# Nanobody edits against an anti-sigma factor antagonist

The target is an anti-sigma factor antagonist from Peptoniphilaceae, and the binder is a 122-residue nanobody.

Target sequence: MSFQIARQYDEDENLLVLKPKGELDITSTPDFKRVGEREYEKYKTDILINAEDLIYMDSTGLGAFIYLLKLCKDDNKKIKIINMKKSIRKLFTITQLDNLFIFEGEENE

Starting nanobody: QVQLQESGGGLVQAGDSLRLSCTTSGSSRRPSWLGWFRQAPGEEREFGASIYGDDLTLYADSVKGRFTISRDNAKNTVYLQMNSLKAEDTAVYYCAALYASPRPGGEPSMYWGQGTQVTVSS

Predicted structure:
């Protein structure tokens, strides 16, 4: 299964929406970083990540989230994450990076 | 098995600088992420700073501009340079390391040090 990332700029909310799909690991992390950086540099807004279709993530994938967060924090922008699976959210919890992202919604299994 | 050992803590005065070190051992793999956390008396442990890979750094707002995280891969050591220390920086400082699974799909592992006390008197 190939990794995909949908993106949409919500003009009314001035919000960049990213929707990663599939598995975020060493092979797909470069794509997520590249698309995320390109879209962020274009709009320079808060980011909403809808993780509904993110099936799996390892510590390599965590690096992509940290990268985007760094870009946002340097511009005083925030990242909100919704619909992230409980198993994936644990990576944020054990590193306490969940205090640097805004998580909303119920955790999925 | 992975072990982390902090050092460099101590008693200093407000305005002083202090450098903490954390050495990792027990694995041939390098951690993908290293962090410094702190816990003041009666408080929960809070994030201070982290470094992902060699140079992707993050800081809590309370320390940004005053603290600098860096790593020396040849020495298996992560550092926290703490400048312009305040009484509010008094805490036990813990380092932490996240190791990726050597197998695809495996669970990453998080390890913690024992902590080193930093006390800042006014």

The site spans two largely helical stretches of the target, Ser59 to Asp74 and Lys90 to Leu100, with nearby loop residues including Tyr56 and Asp58. It offers nonpolar side chains such as Ile66, Leu91 and Ile94, bordered by lysines and small polar groups.

Every structure and outcome here is a computational prediction, and no binding has been measured. Each candidate is built from and compared with the parent, the best design so far. Edits always refer to the nanobody, which is numbered sequentially rather than by an antibody scheme.

## Candidate 1

Changing Ser32 to Asn in CDR1, Leu56 to Gly in CDR2 and Leu98 to Met in CDR3 makes the design rank worse. In the parent, Ser32 and Leu98 lie near target Ser59, and Leu56 covers target Ile66, Tyr67 and Lys70. Glycine removes that nonpolar cover, a plausible cost, but no reliable complex emerges to check this against.

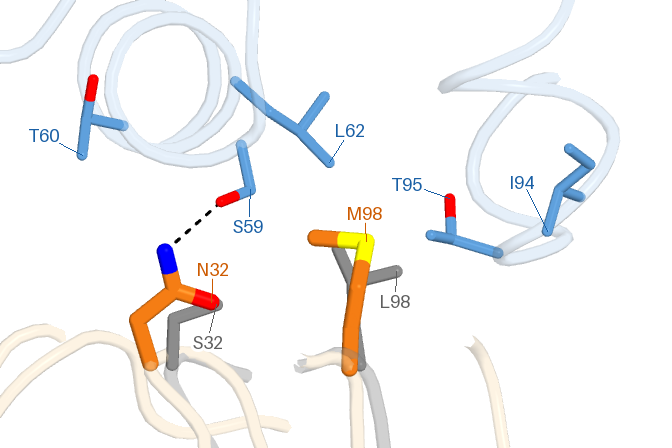
Leu98 to Met and Ser32 to Asn near target Ser59 and Thr95, with old side chains gray, new ones orange and target residues blue. Throughout, dashed lines are the polar contacts of just the one model drawn; some don't hold up in repeat predictions, and the text doesn't count them.

## Candidate 2

Ser32 to Asp, Tyr52 to Val, Tyr59 to Asn and Leu98 to Trp are together predicted to be damaging. The parent's Tyr52, in CDR2, hydrogen-bonds to the backbone of target Thr60 and rests on Gly63 and Ile66, while its Tyr59 only grazes target Lys73. Valine lacks tyrosine's reach and hydroxyl, though the uncertain pose leaves the cause open.

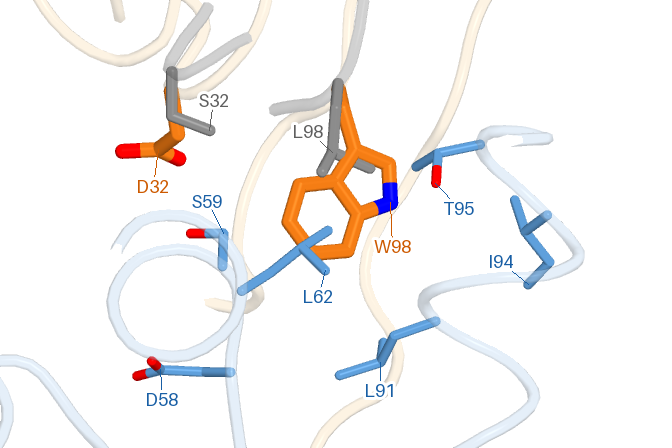
Leu98 to Trp and Ser32 to Asp near target Ser59, Leu91 and Thr95.

## Candidate 3

Ala100 to Arg, in CDR3, is predicted to be tolerated, ranking about level with the parent. Alanine hardly reaches target Ser59, whereas the long arginine hydrogen-bonds to target Thr60. Framework Lys64 gains a salt bridge to target Asp74, but Leu56 loses target Lys70. The changes may offset one another, and the starting design remains the parent.

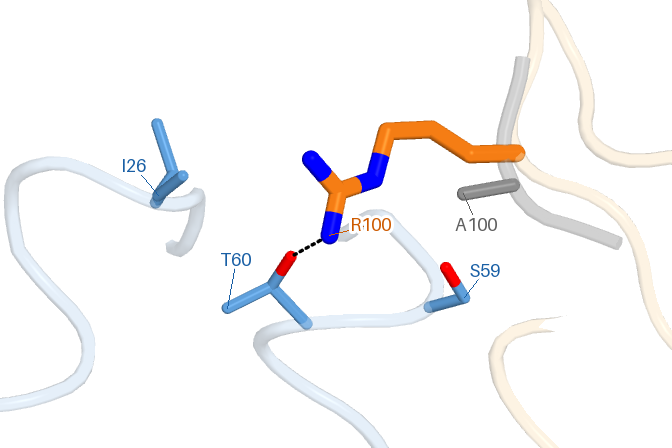
Ala100 to Arg beside target Ile26, Ser59 and Thr60.

## Candidate 4

With Ser32 to Asp, Ser109 to Lys and Met110 to Ala, the design ranks far better and becomes the parent. Asp32 turns a glancing contact with target Ser59 into packing and a hydrogen bond, pairing a carboxylate with a hydroxyl. In CDR3, Lys109 just brushes target Ile94, and Ala110 keeps Ile94 while giving up methionine's contact with target Thr95.

Elsewhere, Trp33 gains target Leu97, Tyr52 packs against target Ser59, and the backbone of Thr57 hydrogen-bonds to target Lys70. Phe37, Leu56 and Leu58 lose target Thr95, Lys70 and Leu69, respectively. A smaller residue at 110 may let the nanobody settle differently, but no edit can be credited alone.

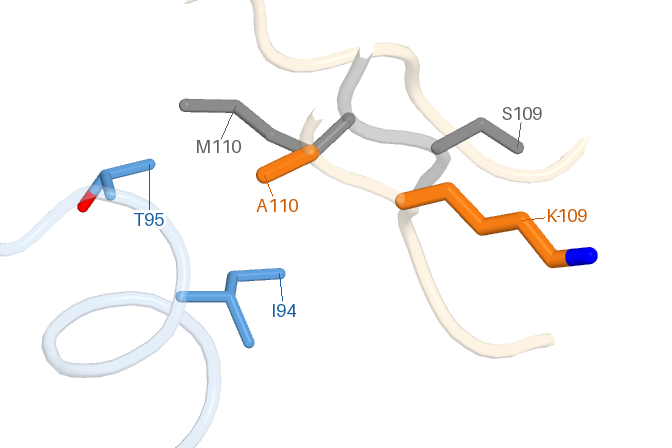
Met110 to Ala and Ser109 to Lys beside target Ile94 and Thr95.

## Candidate 5

The combination of Leu58 to Ala, Ala100 to Asn and Ala110 to Leu ranks far worse. Asn100 adds hydrogen bonds to target Asp58 and Ser59, and Leu110 still meets target Ile94. In CDR2, however, Ala58 gives up leucine's packing against target Lys70 and Lys73. The Thr57 hydrogen bond also goes, as does the salt bridge from framework Asp61 to target Lys73. New polar contacts apparently cannot make up for loosening this side.

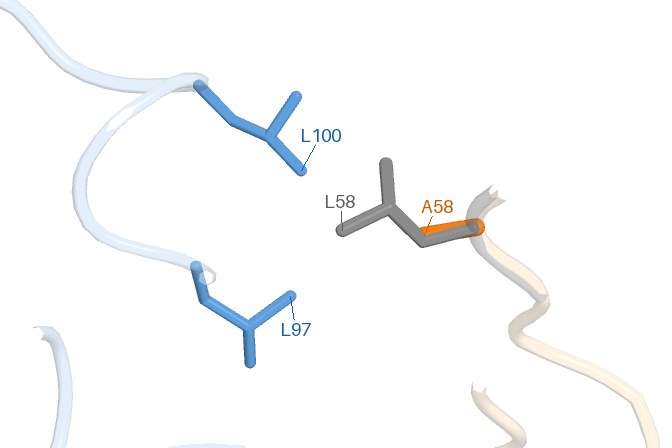
Leu58 to Ala near target Leu97 and Leu100, with the old binder laid onto the new pose.

## Candidate 6

Ala100 to Arg, now on the updated parent, is predicted to be advantageous and is carried forward. Arg100 makes only light contact with target Ile26, Ser59 and Thr60, but Leu98 now packs against target Ser59 and framework Trp112 against target Thr95. The benefit may be indirect, through the seating of CDR3. The same edit was neutral in candidate 3, so its value depends on the surrounding sequence.

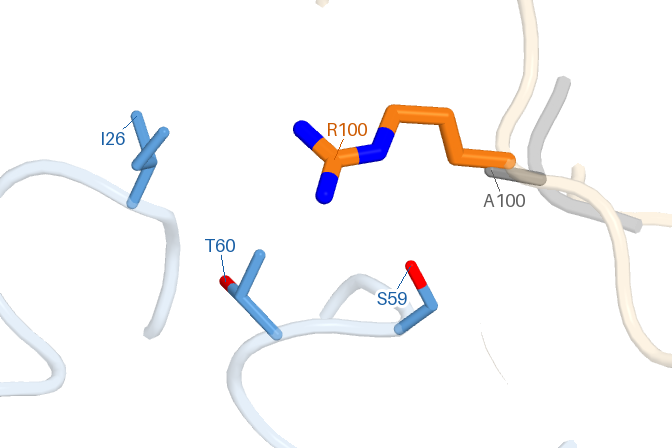
Ala100 to Arg with target Ile26, Ser59 and Thr60.

## Candidate 7

Arg29 to Phe in CDR1 joins Ser101 to Arg, Pro102 to Arg and Pro108 to Asp in CDR3. The set ranks better and becomes the parent. Positions 29 and 102 make no lasting target contact before or after. Arg101 reaches target Tyr56, which serine did not, adding packing and a hydrogen bond. Asp108 keeps proline's contact with target Leu91, adds target Asp58 and hydrogen-bonds to the backbone of target Ser59. Those two positions are the likeliest contributors, though neither is isolated here.

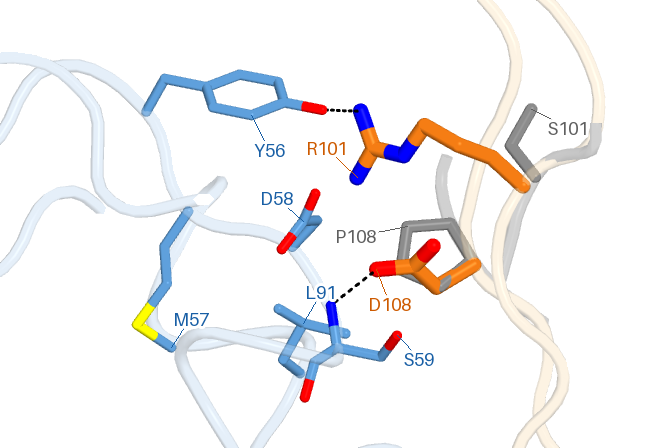
Pro108 to Asp and Ser101 to Arg near target Tyr56, Asp58, Ser59 and Leu91.

## Candidate 8

On its own, Asp108 to Tyr is predicted to be strongly damaging. Tyrosine retains the contacts with target Asp58 and Leu91 and the backbone hydrogen bond to target Ser59. Yet Arg101 loses target Tyr56 entirely, and Leu98 loses target Ser59. The bulky ring probably displaces the rest of CDR3, so an edit can preserve its own contacts while costing its neighbours theirs.

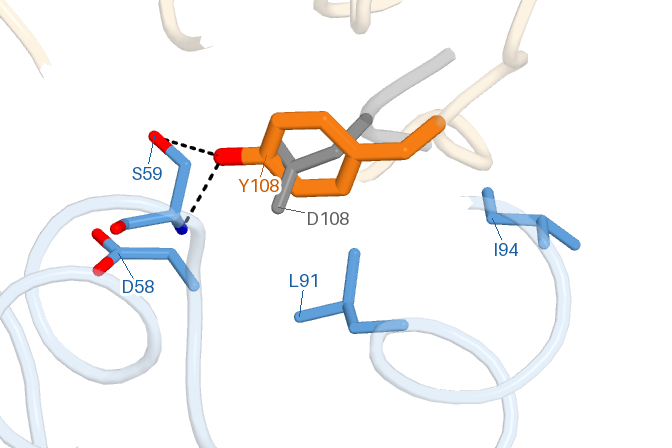
Asp108 to Tyr among target Asp58, Ser59, Leu91 and Ile94.

## Candidate 9

Two reversions, Phe29 to Arg and Asp108 to Pro, accompany Gly105 to Tyr in CDR3, and the result ranks far worse. Positions 29 and 105 stay clear of the target. Pro108 touches target Leu91 and Ile94 but cannot hydrogen-bond to Ser59. Arg101 loses target Tyr56, and Trp112 loses its hydrogen bond to the backbone of target Ile94. Arg103 picks up target Tyr56 and a salt bridge to Glu23, suggesting a rearranged loop that fits less well.

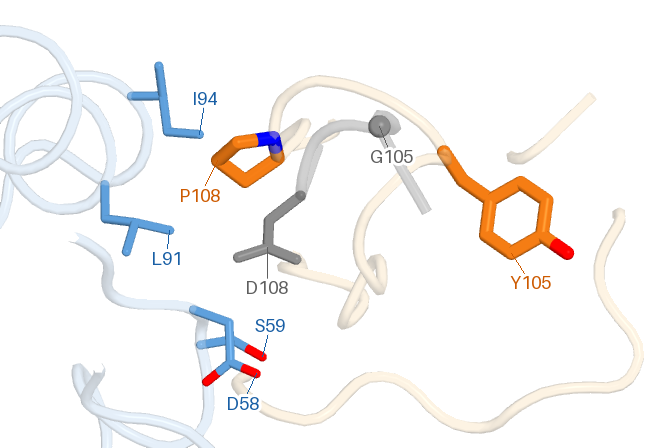
Asp108 to Pro and Gly105 to Tyr, shown with target Asp58, Ser59, Leu91 and Ile94.

## Candidate 10

Leu56 to Val, Leu98 to Met and Asp108 to Tyr prove heavily damaging in the prediction. The shorter Val56 keeps target Tyr67 but loses Ile66. Met98 extends to target Leu91 and Ile94, and Tyr108 hydrogen-bonds to the backbone of target Met57 instead of Ser59. Tyr52 and Thr57 both lose their hydrogen bonds. Tyr108 was costly alone, so the other two edits cannot be judged separately.

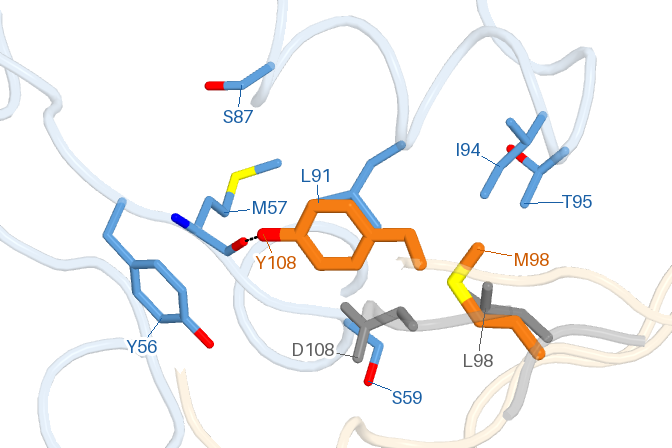
Asp108 to Tyr and Leu98 to Met near target Met57, Ser59, Leu91 and Ile94.

## Candidate 11

A candidate carrying Leu58 to Phe, Arg101 to Lys and Ala110 to Val ranks much worse. Phe58 adds target Leu69 and Leu100, and Val110 adds target Thr95. Lys101, lacking arginine's flat guanidinium group, scarcely touches target Tyr56, and Trp112 loses its hold on target Ile94 and Thr95. The extra bulk may push neighbouring contacts apart.

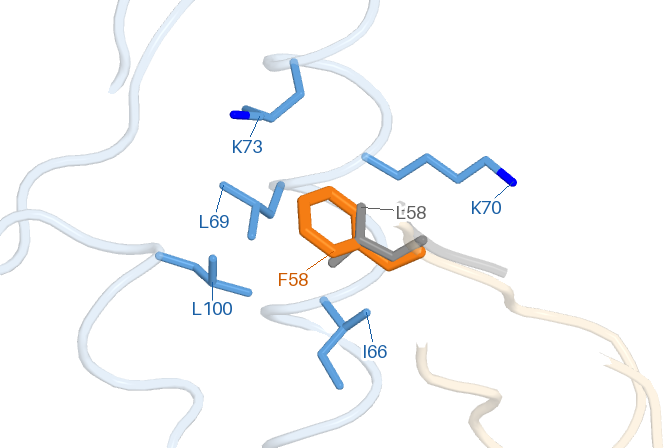
Leu58 to Phe among target Leu69, Lys70, Lys73 and Leu100.

## Candidate 12

Tyr52 to Trp, Leu98 to Trp and Lys109 to Pro leave the design ranking far worse, without a dependable pose. In the parent, Tyr52 and Leu98 both lie against target Ser59, while Lys109 is peripheral. Two indole rings may crowd that spot, and proline may constrain CDR3.

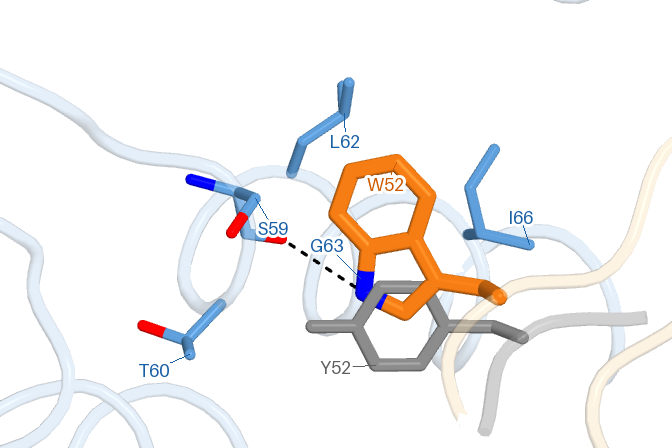
Tyr52 to Trp near target Ser59, Thr60 and Gly63.

## Candidate 13

Asp32 to Glu, Leu56 to Asp, Arg100 to Glu and Asp108 to Ser are predicted to be severely damaging, and the nanobody cannot be placed with confidence. The edits alter two hydrogen-bond partners of target Ser59, reverse the charge at 100 and put a carboxylate where leucine covered target Ile66 and Tyr67. Any of these could be responsible.

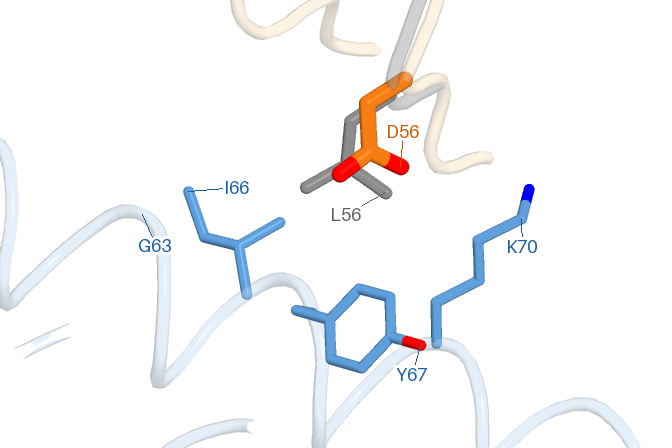
Leu56 to Asp near target Ile66 and Tyr67, with the variant laid onto the parent's pose.

## Candidate 14

The single edit Leu58 to Asn ranks far worse, and no reliable pose remains. The parent's leucine lies against target Lys70 and Lys73, whose side chains are nonpolar up to their charged tips. Asparagine is similar in size but polar, which suggests that this position needs a hydrophobic surface.

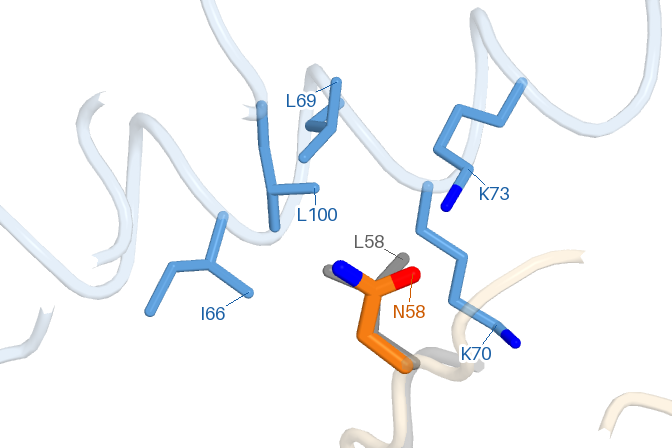
Leu58 to Asn among target Ile66, Leu69, Lys70 and Lys73.

## Candidate 15

Tyr52 to Ser, also alone, is predicted to be highly damaging. Tyrosine hydrogen-bonds to the backbone of target Ser59 and lies over Gly63, whereas serine makes no stable contact. A new salt bridge from Asp54 to target Lys33 does not compensate. The ring probably fills the space that glycine leaves on the helix while positioning the hydroxyl.

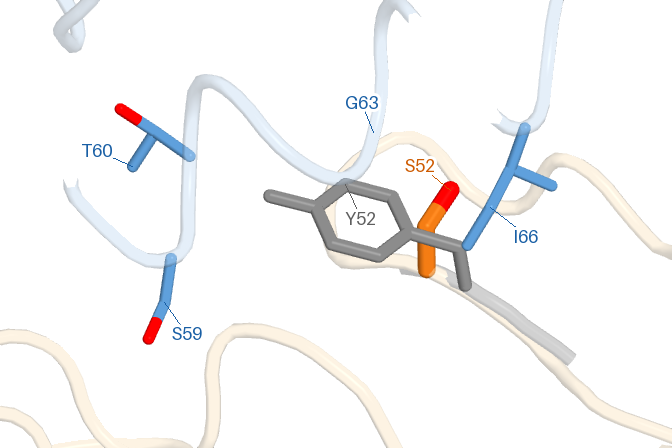
Tyr52 to Ser near target Ser59, Gly63 and Ile66.

## Candidate 16

Together, Asp32 to Ser, Tyr52 to Arg, Leu98 to Ile and Asp108 to Ser rank far worse and yield no trustworthy complex. All four parent residues contact target Ser59, three through hydrogen bonds. Disturbing that whole cluster is a likely explanation.

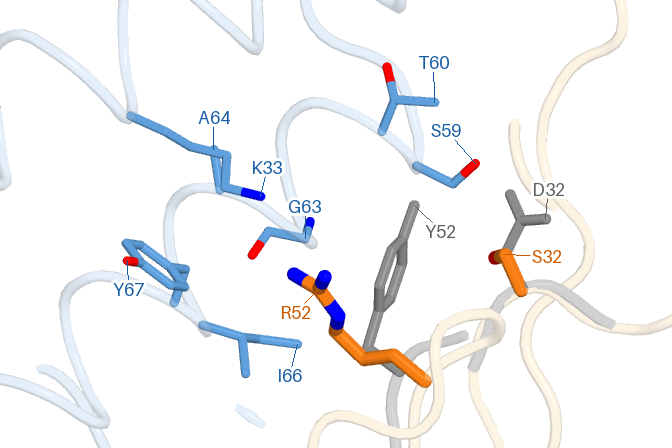
Tyr52 to Arg and Asp32 to Ser near target Ser59 and Gly63, with the variant laid onto the parent's pose.

## Candidate 17

With Leu58 to Met, Leu98 to Thr, Asp108 to Glu and Ala110 to Trp, the design ranks much worse, and its pose is unresolved. Tryptophan may not fit where alanine meets target Ile94. The other edits change the shapes presented to target Lys70, Lys73 and Ser59, so the cause remains uncertain.

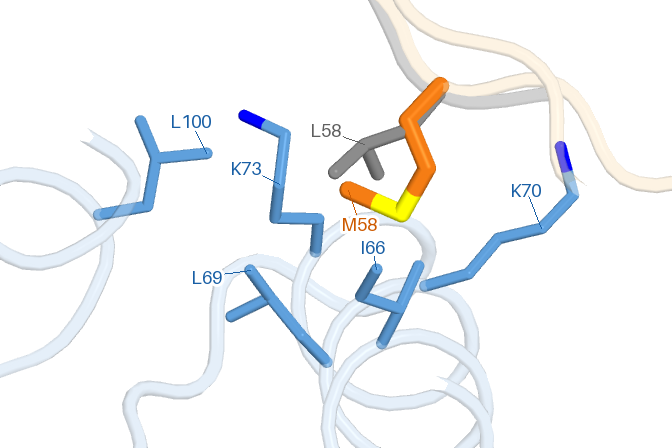
Leu58 to Met near target Lys70 and Lys73, with the variant laid onto the parent's pose.

## Candidate 18

Trp33 to Gly in CDR1, with Leu56 to Val and Leu58 to Met, is predicted to be very damaging, again without a credible pose. Glycine removes the large ring resting on target Thr95 and Leu97, while the CDR2 edits reshape the packing along target Ile66 to Lys73. Both helical stretches may lose support at once.

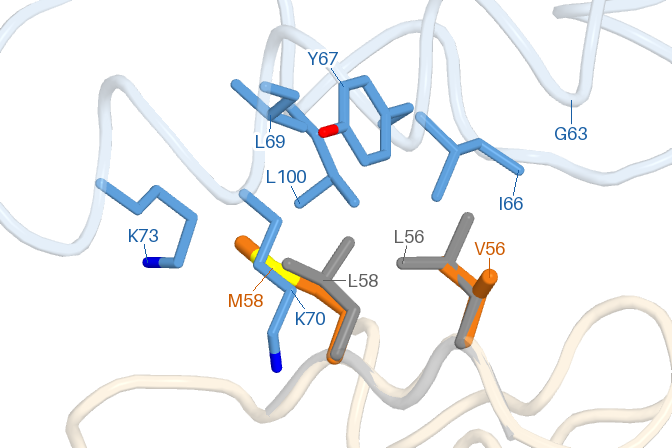
Leu58 to Met and Leu56 to Val near target Ile66, Tyr67 and Lys70, with the variant laid onto the parent's pose.

## The resulting design

Candidate 7 is the overall best, ranking far better than the start with a confidently predicted interface. It carries Arg29 to Phe, Ser32 to Asp, Ala100 to Arg, Ser101 to Arg, Pro102 to Arg, Pro108 to Asp, Ser109 to Lys and Met110 to Ala.

Final sequence: QVQLQESGGGLVQAGDSLRLSCTTSGSSFRPDWLGWFRQAPGEEREFGASIYGDDLTLYADSVKGRFTISRDNAKNTVYLQMNSLKAEDTAVYYCAALYRRRRPGGEDKAYWGQGTQVTVSS

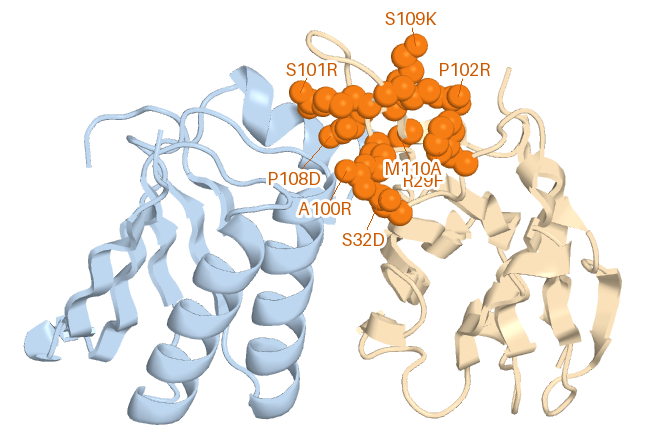
The whole final complex, with the target pale blue, the binder pale orange and side chains that differ from the start as orange spheres.

## What this target wants

The predictions favor hydrogen-bond partners around target Ser59, supplied by Asp32, Tyr52 and Asp108, with Leu98 packed alongside. They also favor nonpolar cover on the helices: Leu56 on target Ile66 and Tyr67, Leu58 on target Lys70 and Lys73, and Trp33, Phe37, Phe47 and Trp112 along target Thr95 to Leu100. A small Ala110 appears to suit target Ile94.

At the rim, the best model pairs Arg101 with target Tyr56, and Asp61, Lys64 and Glu107 form salt bridges to target Lys73, Asp74 and Lys90, respectively. Arg100 helps in the right background.

Single edits give the clearest warnings: the predictions disfavor losing the ring at 52, making 58 polar and putting a bulky aromatic at 108. Combined edits suggest, less firmly, avoiding larger residues at 110 and smaller ones at 33 or 56. An added contact is worth little when it unseats those already in place.